User: What chemical problem does the bacteriophage T5 Orf172 DNA-binding domain-containing protein pose for a nanobody?

Advisor: The site is mostly helical, with greasy and aromatic side chains set among charged and polar ones. A binder has to cover the former while leaving the latter a partner or access to water. All structures and binding outcomes here are computational estimates, and none has been measured.

User: Here are the sequences, each numbered sequentially rather than by an antibody scheme.

Target: MNRREERKRIDELRRNHRGSVKDILTDPAYPPDDPHNIPGVYFIVQYADWVNGGKPYQVKIGKSDDPRRRLADLQTGNPAELDLAHVIYAPDSVRRHALETDLQHSFRHLHVVREWFSWCDELSDYISTSCREQCWERWYL

Starting nanobody: QVQLQESGGGLVQAGGSLRLSCAVSGIDFDSVSIYWYRQAPGKQRELVAIIALNGETFYADSAKGRFTISRDNTKNTVYLQMDNLKPEDTAVYYCNAVKRLPEYWGQGTQVTVSS

Predicted starting complex, target first:
Amino acid sequence: MNRREERKRIDELRRNHRGSVKDILTDPAYPPDDPHNIPGVYFIVQYADWVNGGKPYQVKIGKSDDPRRRLADLQTGNPAELDLAHVIYAPDSVRRHALETDLQHSFRHLHVVREWFSWCDELSDYISTSCREQCWERWYL
Amino acid sequence: QVQLQESGGGLVQAGGSLRLSCAVSGIDFDSVSIYWYRQAPGKQRELVAIIALNGETFYADSAKGRFTISRDNTKNTVYLQMDNLKPEDTAVYYCNAVKRLPEYWGQGTQVTVSS
């Protein structure tokens, strides 16, 4: 978001792994040109155009080894428009499951039904920050 | 300032047990999940166990049935009980605290298992 937040994130990465963050960037399942074509915990948004002026209404927090296929599957059964807003990288099933558990727990105050949560500024800000930090590592390290 | 301090490592014979501790300060202990990783010389760091925010536990295949992760909120500490230790468990063990983002890491504690 702002310069201070970017610098703090860079300093944290350097503190953990002086000279490289190879654990994430050397994984062939984490391609730099499509940040949503990676295994992980996804945020799939549902739109209600004439209710929210084209803003998302709800978001599904789930896990998949192929989030783009998961989106296509969900879209087939849903008359509302869906979009894949973000994927947090989690290369193995154990970490995907734990991360999904933590995110659903953290946002439980926004829970609506099953794995769907209310869209709001808190979730929007989290997704934006997470995307920036994950993409930043990819592009600058 | 967030700090993570691992302890409880050392030398133990094969078949023995050790209990590692990860003491957490400088952050709300209830707001973080704790991951244990290990790294043997010349190998990549690997996941061992996770205790999630809601208390659920997850284990790598190498740890299932032998290791138990737990937390004590009164001491702001997470434990890794390691039973039936094998020479291949020899590594530096690290704890990592995750609060959505960013992550926080300890310096590690050495575990050596002799035959």

What happens in the first round, with Ser33Ala and Leu101Val?

Advisor: The variant is expected to be a much weaker binder, with no reliable placement on the target. In the starting design, CDR1's Ser33 hydrogen-bonds to target Asp102, and CDR3's Leu101 lies against target Ser130 and Glu133. Alanine cannot make that side-chain bond, but this round cannot separate the two mutations.

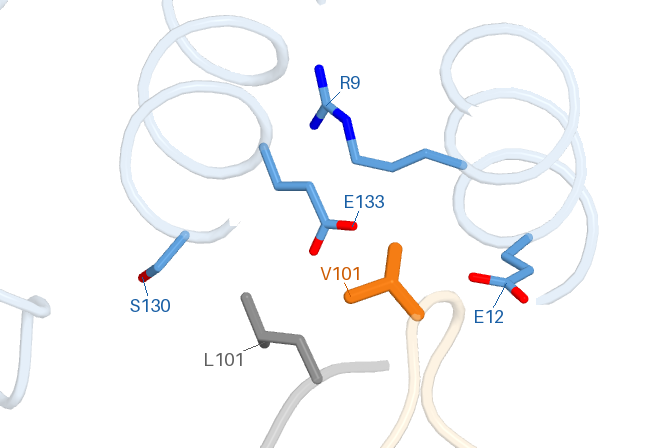
Leu101Val laid onto the earlier pose near target Ser130 and Glu133, with the old side chain gray, the new one orange and target residues blue. The close-ups each come from a single predicted structure, whose polar contacts are dashed; the discussion ignores those that don't recur across predictions.

User: What about Phe58Glu in CDR2?

Advisor: Much weaker binding is expected, and no dependable pose emerges. The phenylalanine ring covers target His97 and Ala98. Glutamate probably fails because it offers a water-loving charge where a broad nonpolar face sat.

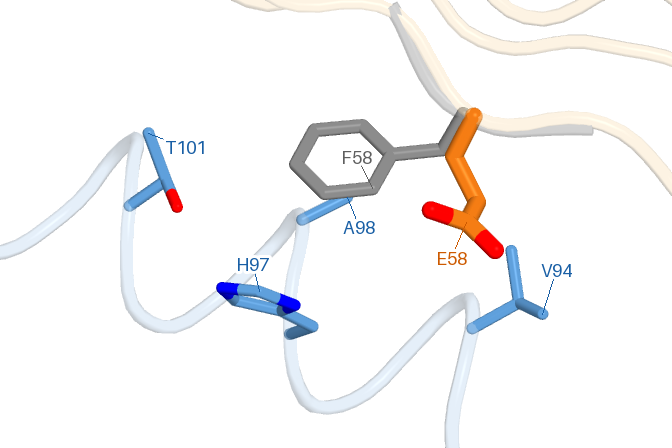
Phe58Glu laid onto the earlier pose near target His97 and Ala98.

User: And Ser33Arg with Leu53Arg?

Advisor: This too is expected to bind far more weakly. Ser33 and CDR2's Leu53 both hydrogen-bond to target Asp102, the latter through its backbone, and Leu53 also rests against Asp102 and His105. Arginines might complement the aspartate's charge, yet the variant finds no convincing pose, perhaps because one or both are too long.

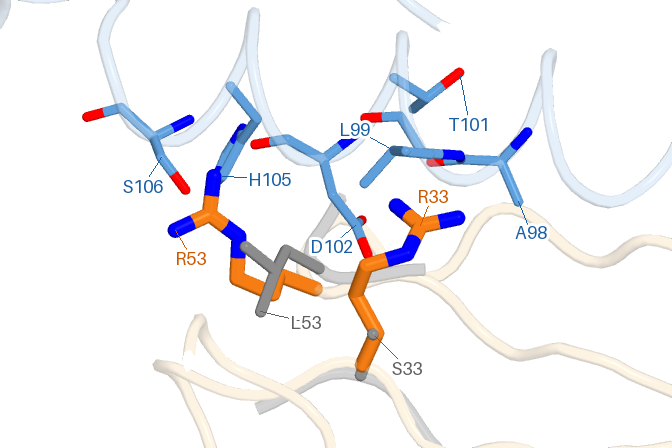
Ser33Arg and Leu53Arg laid onto the earlier pose near target Asp102 and His105.

User: How does Ala52Arg fare?

Advisor: The prediction is a much weaker binder. This CDR2 alanine only grazes target Thr101 and Asp102, and with arginine the complex is no longer placed reliably. Light contact may mean that little room is available.

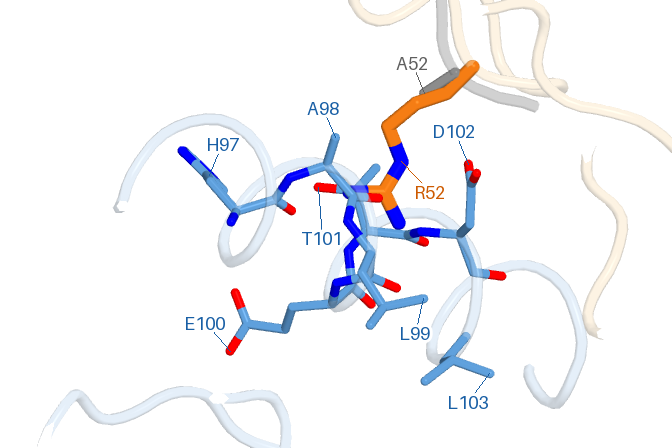
Ala52Arg laid onto the earlier pose near target Thr101 and Asp102.

User: What do Arg100Gln and Leu101Val do in CDR3?

Advisor: Together they are expected to make a stronger binder, which becomes the current lead. Arg100 lay against target Phe107 and Tyr126, while glutamine keeps only Tyr126. Val101 keeps target Glu133 and loses Ser130. These reduced contacts don't explain the gain, though removing a charge beside aromatic rings might help. Valine's presence here casts suspicion on Ser33Ala in the first round.

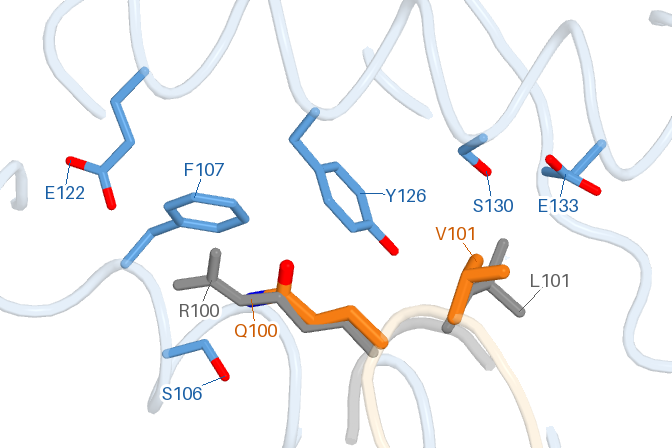
Arg100Gln and Leu101Val near target Phe107, Tyr126, Ser130 and Glu133.

User: What about the neighboring Pro102Gly?

Advisor: Stronger binding is expected, so glycine joins the current lead. The proline had no steady contact, and glycine only brushes target Glu133. However, binder Gln100 gains contact with target Ser106 and a backbone hydrogen bond to Tyr126, while binder Val101 reaches target Thr129. Removing proline's constraining ring plausibly lets the loop settle better.

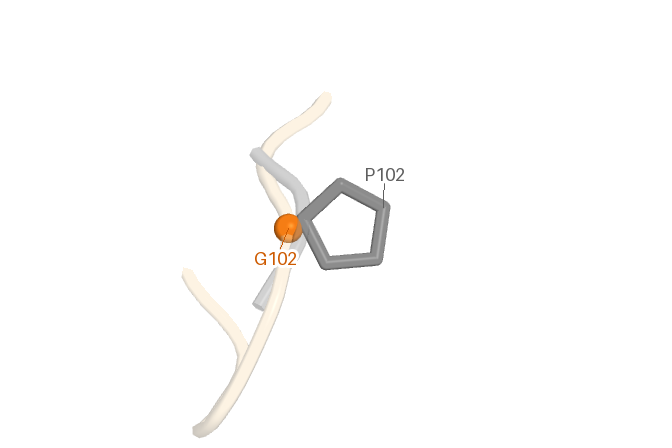
Pro102Gly, with no target residue close enough to be drawn.

User: And Tyr59His in CDR2?

Advisor: It is expected to be a weaker binder than the current lead. Both side chains merely skim target Val94, so the contacts leave the loss unexplained.

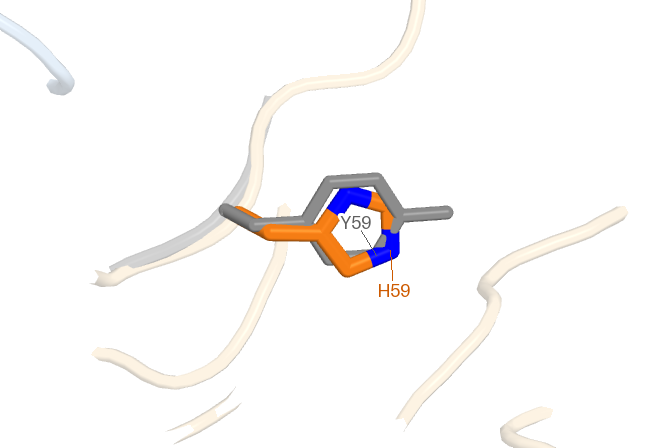
Tyr59His, with the old binder laid onto the new pose and no target residue close enough to be drawn.

User: What does Gln100Leu do?

Advisor: It gives a predicted stronger binder and is carried forward. Leucine retains glutamine's contacts with target Ser106 and Tyr126, including the backbone hydrogen bond to Tyr126, and adds Leu103 and Phe107. That largely hydrophobic patch probably suits a branched hydrocarbon better than a polar amide.

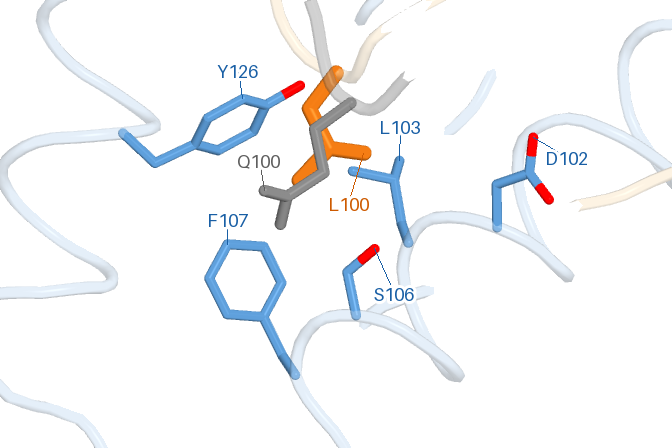
Gln100Leu among target Leu103, Ser106, Phe107 and Tyr126.

User: How about Asn54Thr in CDR2?

Advisor: Expected binding is about the same, so the current lead keeps asparagine. Threonine preserves the contact with target His105 and adds Thr101, while binder Ile50 picks up target Val94. Extra contacts need not bring a benefit.

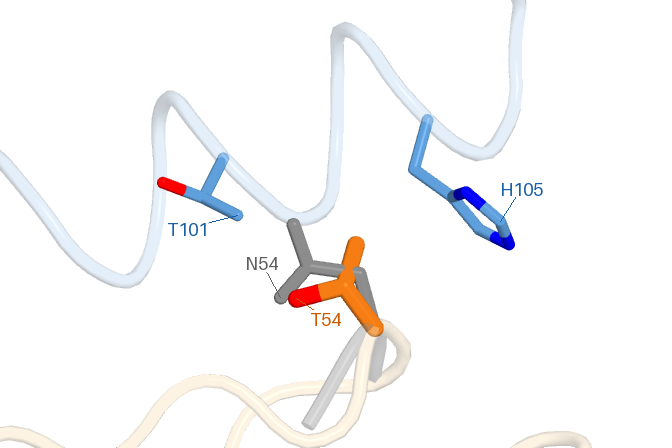
Asn54Thr beside target Thr101 and His105.

User: And Glu103Gln in CDR3?

Advisor: The predicted strength hardly changes, and glutamate stays. It hydrogen-bonds to the backbone of target Ser20, whereas glutamine loses that bond and faintly contacts Glu137. The bond may contribute little, perhaps because water can replace it.

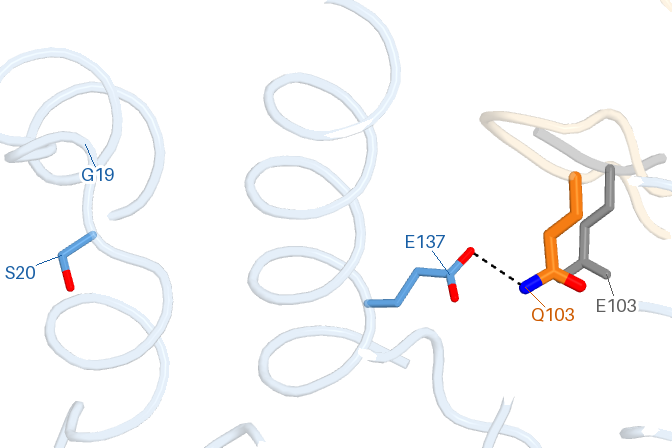
Glu103Gln near target Ser20 and Glu137.

User: What about Glu56Ser in CDR2?

Advisor: This is expected to be an equally strong binder, more or less, and is not adopted. Either residue only grazes target Thr101, suggesting that the charge matters little here.

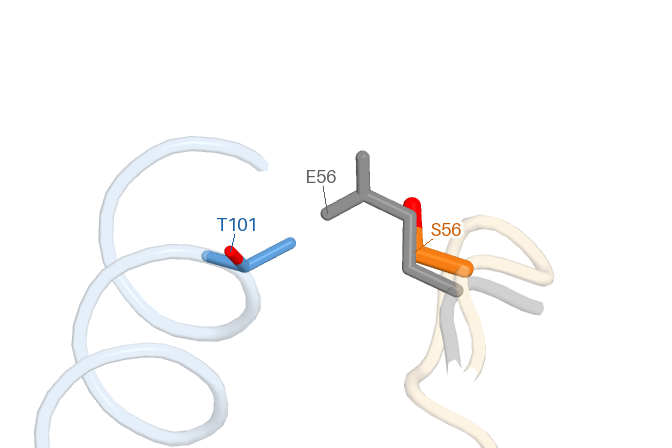
Glu56Ser beside target Thr101.

User: What happens with Tyr35Asn and Asn54Ser?

Advisor: A much weaker binder is expected, without a trustworthy pose. CDR1's Tyr35 lay against target Arg95, and Asn54 against His105. Since position 54 tolerated threonine, losing the aromatic ring is the likelier cause, though neither mutation is isolated.

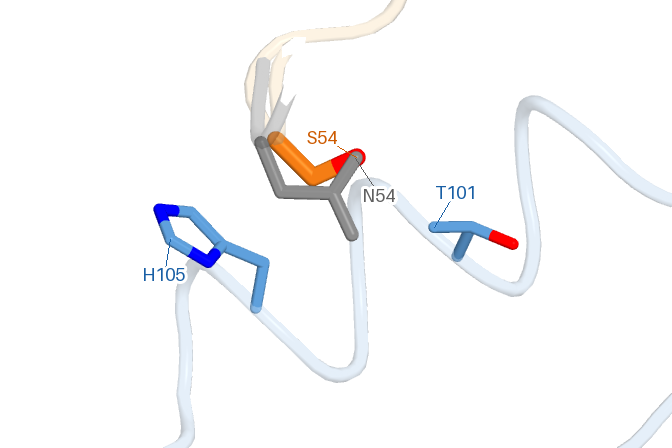
Asn54Ser beside target Thr101 and His105.

User: And Ile50Phe in CDR2?

Advisor: Binding is expected to be far weaker. Isoleucine contacts target Arg95 and Ala98, while phenylalanine contacts Val94 and Ala98. Binder Tyr35 gains target Ala98 as Phe58 loses it, and binder Leu100 gains target Asp102 but loses its backbone bond to Tyr126. The larger ring seems to disturb the fit well beyond its neighbors.

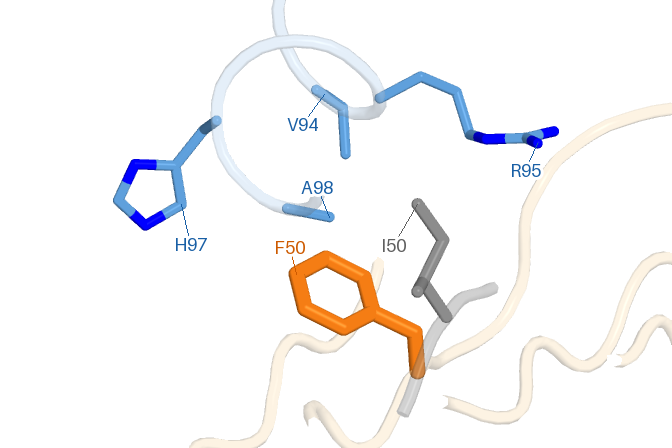
Ile50Phe near target Val94, Arg95 and Ala98.

User: What does Ala52His do?

Advisor: It is expected to be a much weaker binder. Where alanine skimmed target Thr101 and Asp102, histidine presses against Ala98 and Thr101, and the pose shifts. Binder Leu47 loses target Val94, and Ile50 loses Arg95 and Ala98. New contacts, including a salt bridge from binder Glu103 to target Arg95, do not compensate. As with arginine, bulk is the likely problem.

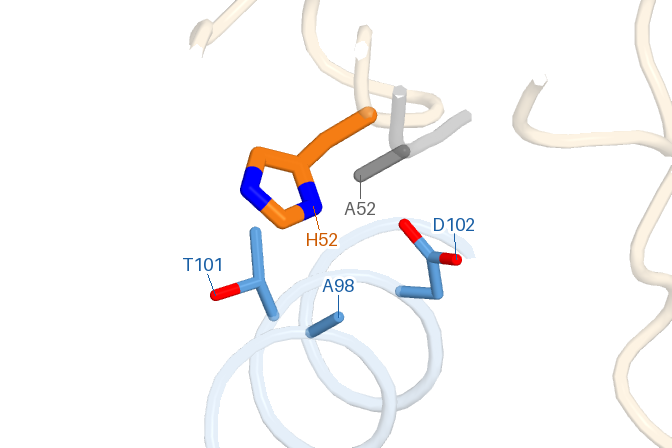
Ala52His near target Ala98, Thr101 and Asp102.

User: How does Ser33Arg fare alone?

Advisor: Much weaker binding is expected, again with no reliable pose. This mutation is therefore damaging without Leu53Arg. Serine's short hydroxyl side chain probably reaches target Asp102 in a space that cannot accommodate arginine.

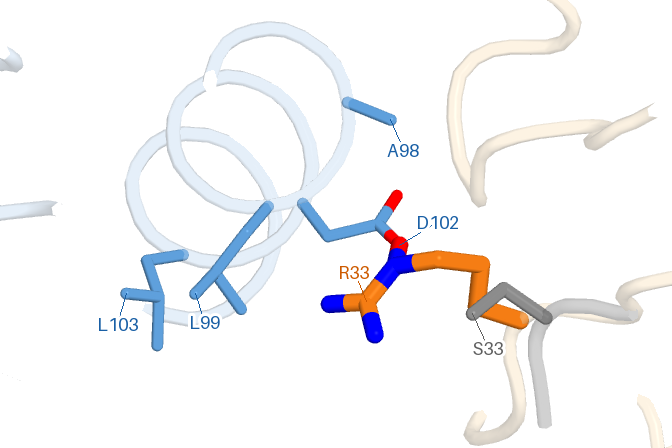
Ser33Arg laid onto the earlier pose near target Ala98 and Asp102.

User: And Tyr59Val with Val101His?

Advisor: The pair is expected to make a far weaker binder. Val59 loses tyrosine's faint contact with target Val94, which binder Phe58 now touches. His101 keeps valine's partners, target Tyr126 and Thr129, but binder Leu100 loses target Leu103 and its backbone bond to Tyr126. Histidine may unsettle CDR3, although replacing Tyr59 hurt before, so either mutation could contribute.

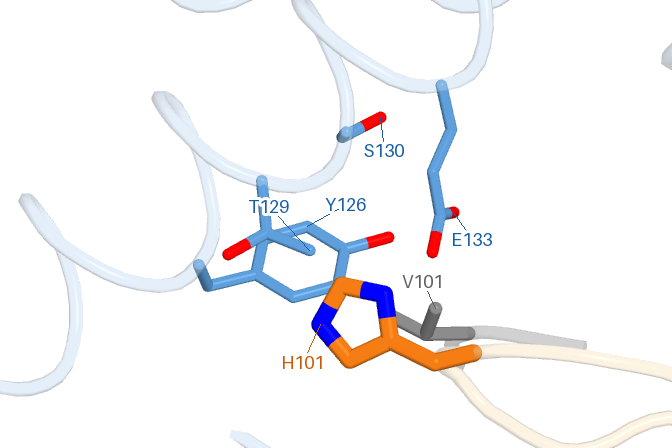
Val101His near target Tyr126 and Thr129.

User: Which design is best overall?

Advisor: The current lead, carrying Arg100Leu, Leu101Val and Pro102Gly, is expected to be a much stronger binder than the start, and its interface is predicted with confidence.

Final nanobody: QVQLQESGGGLVQAGGSLRLSCAVSGIDFDSVSIYWYRQAPGKQRELVAIIALNGETFYADSAKGRFTISRDNTKNTVYLQMDNLKPEDTAVYYCNAVKLVGEYWGQGTQVTVSS

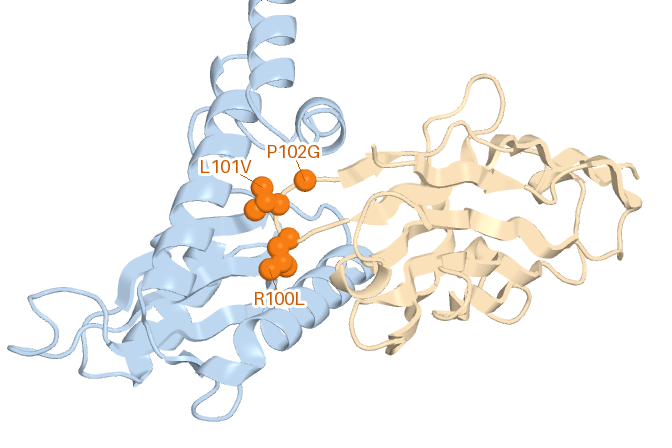
The whole final complex, with the target pale blue, the binder pale orange and side chains that differ from the start as orange spheres.

User: So what does this target want from a binder?

Advisor: The predictions favor nonpolar cover for the target stretch from Val94 to Ala98, supplied by the binder's framework Leu47, a branched Ile50 and aromatic Tyr35 and Phe58. At target Asp102 they favor hydrogen bonds from a small Ser33 and the backbone of Leu53, with a small Ala52 alongside.

In CDR3 they favor a hydrophobic Leu100 against target Leu103, Phe107 and Tyr126, followed by a compact Val101, never tested alone, and a flexible Gly102. Binder positions 54, 56 and 103 each tolerate the polar swap tried singly, while Tyr59 is best retained despite its slight contact. The changes to avoid are added bulk at binder positions 33, 50 and 52, and an acidic side chain in place of Phe58.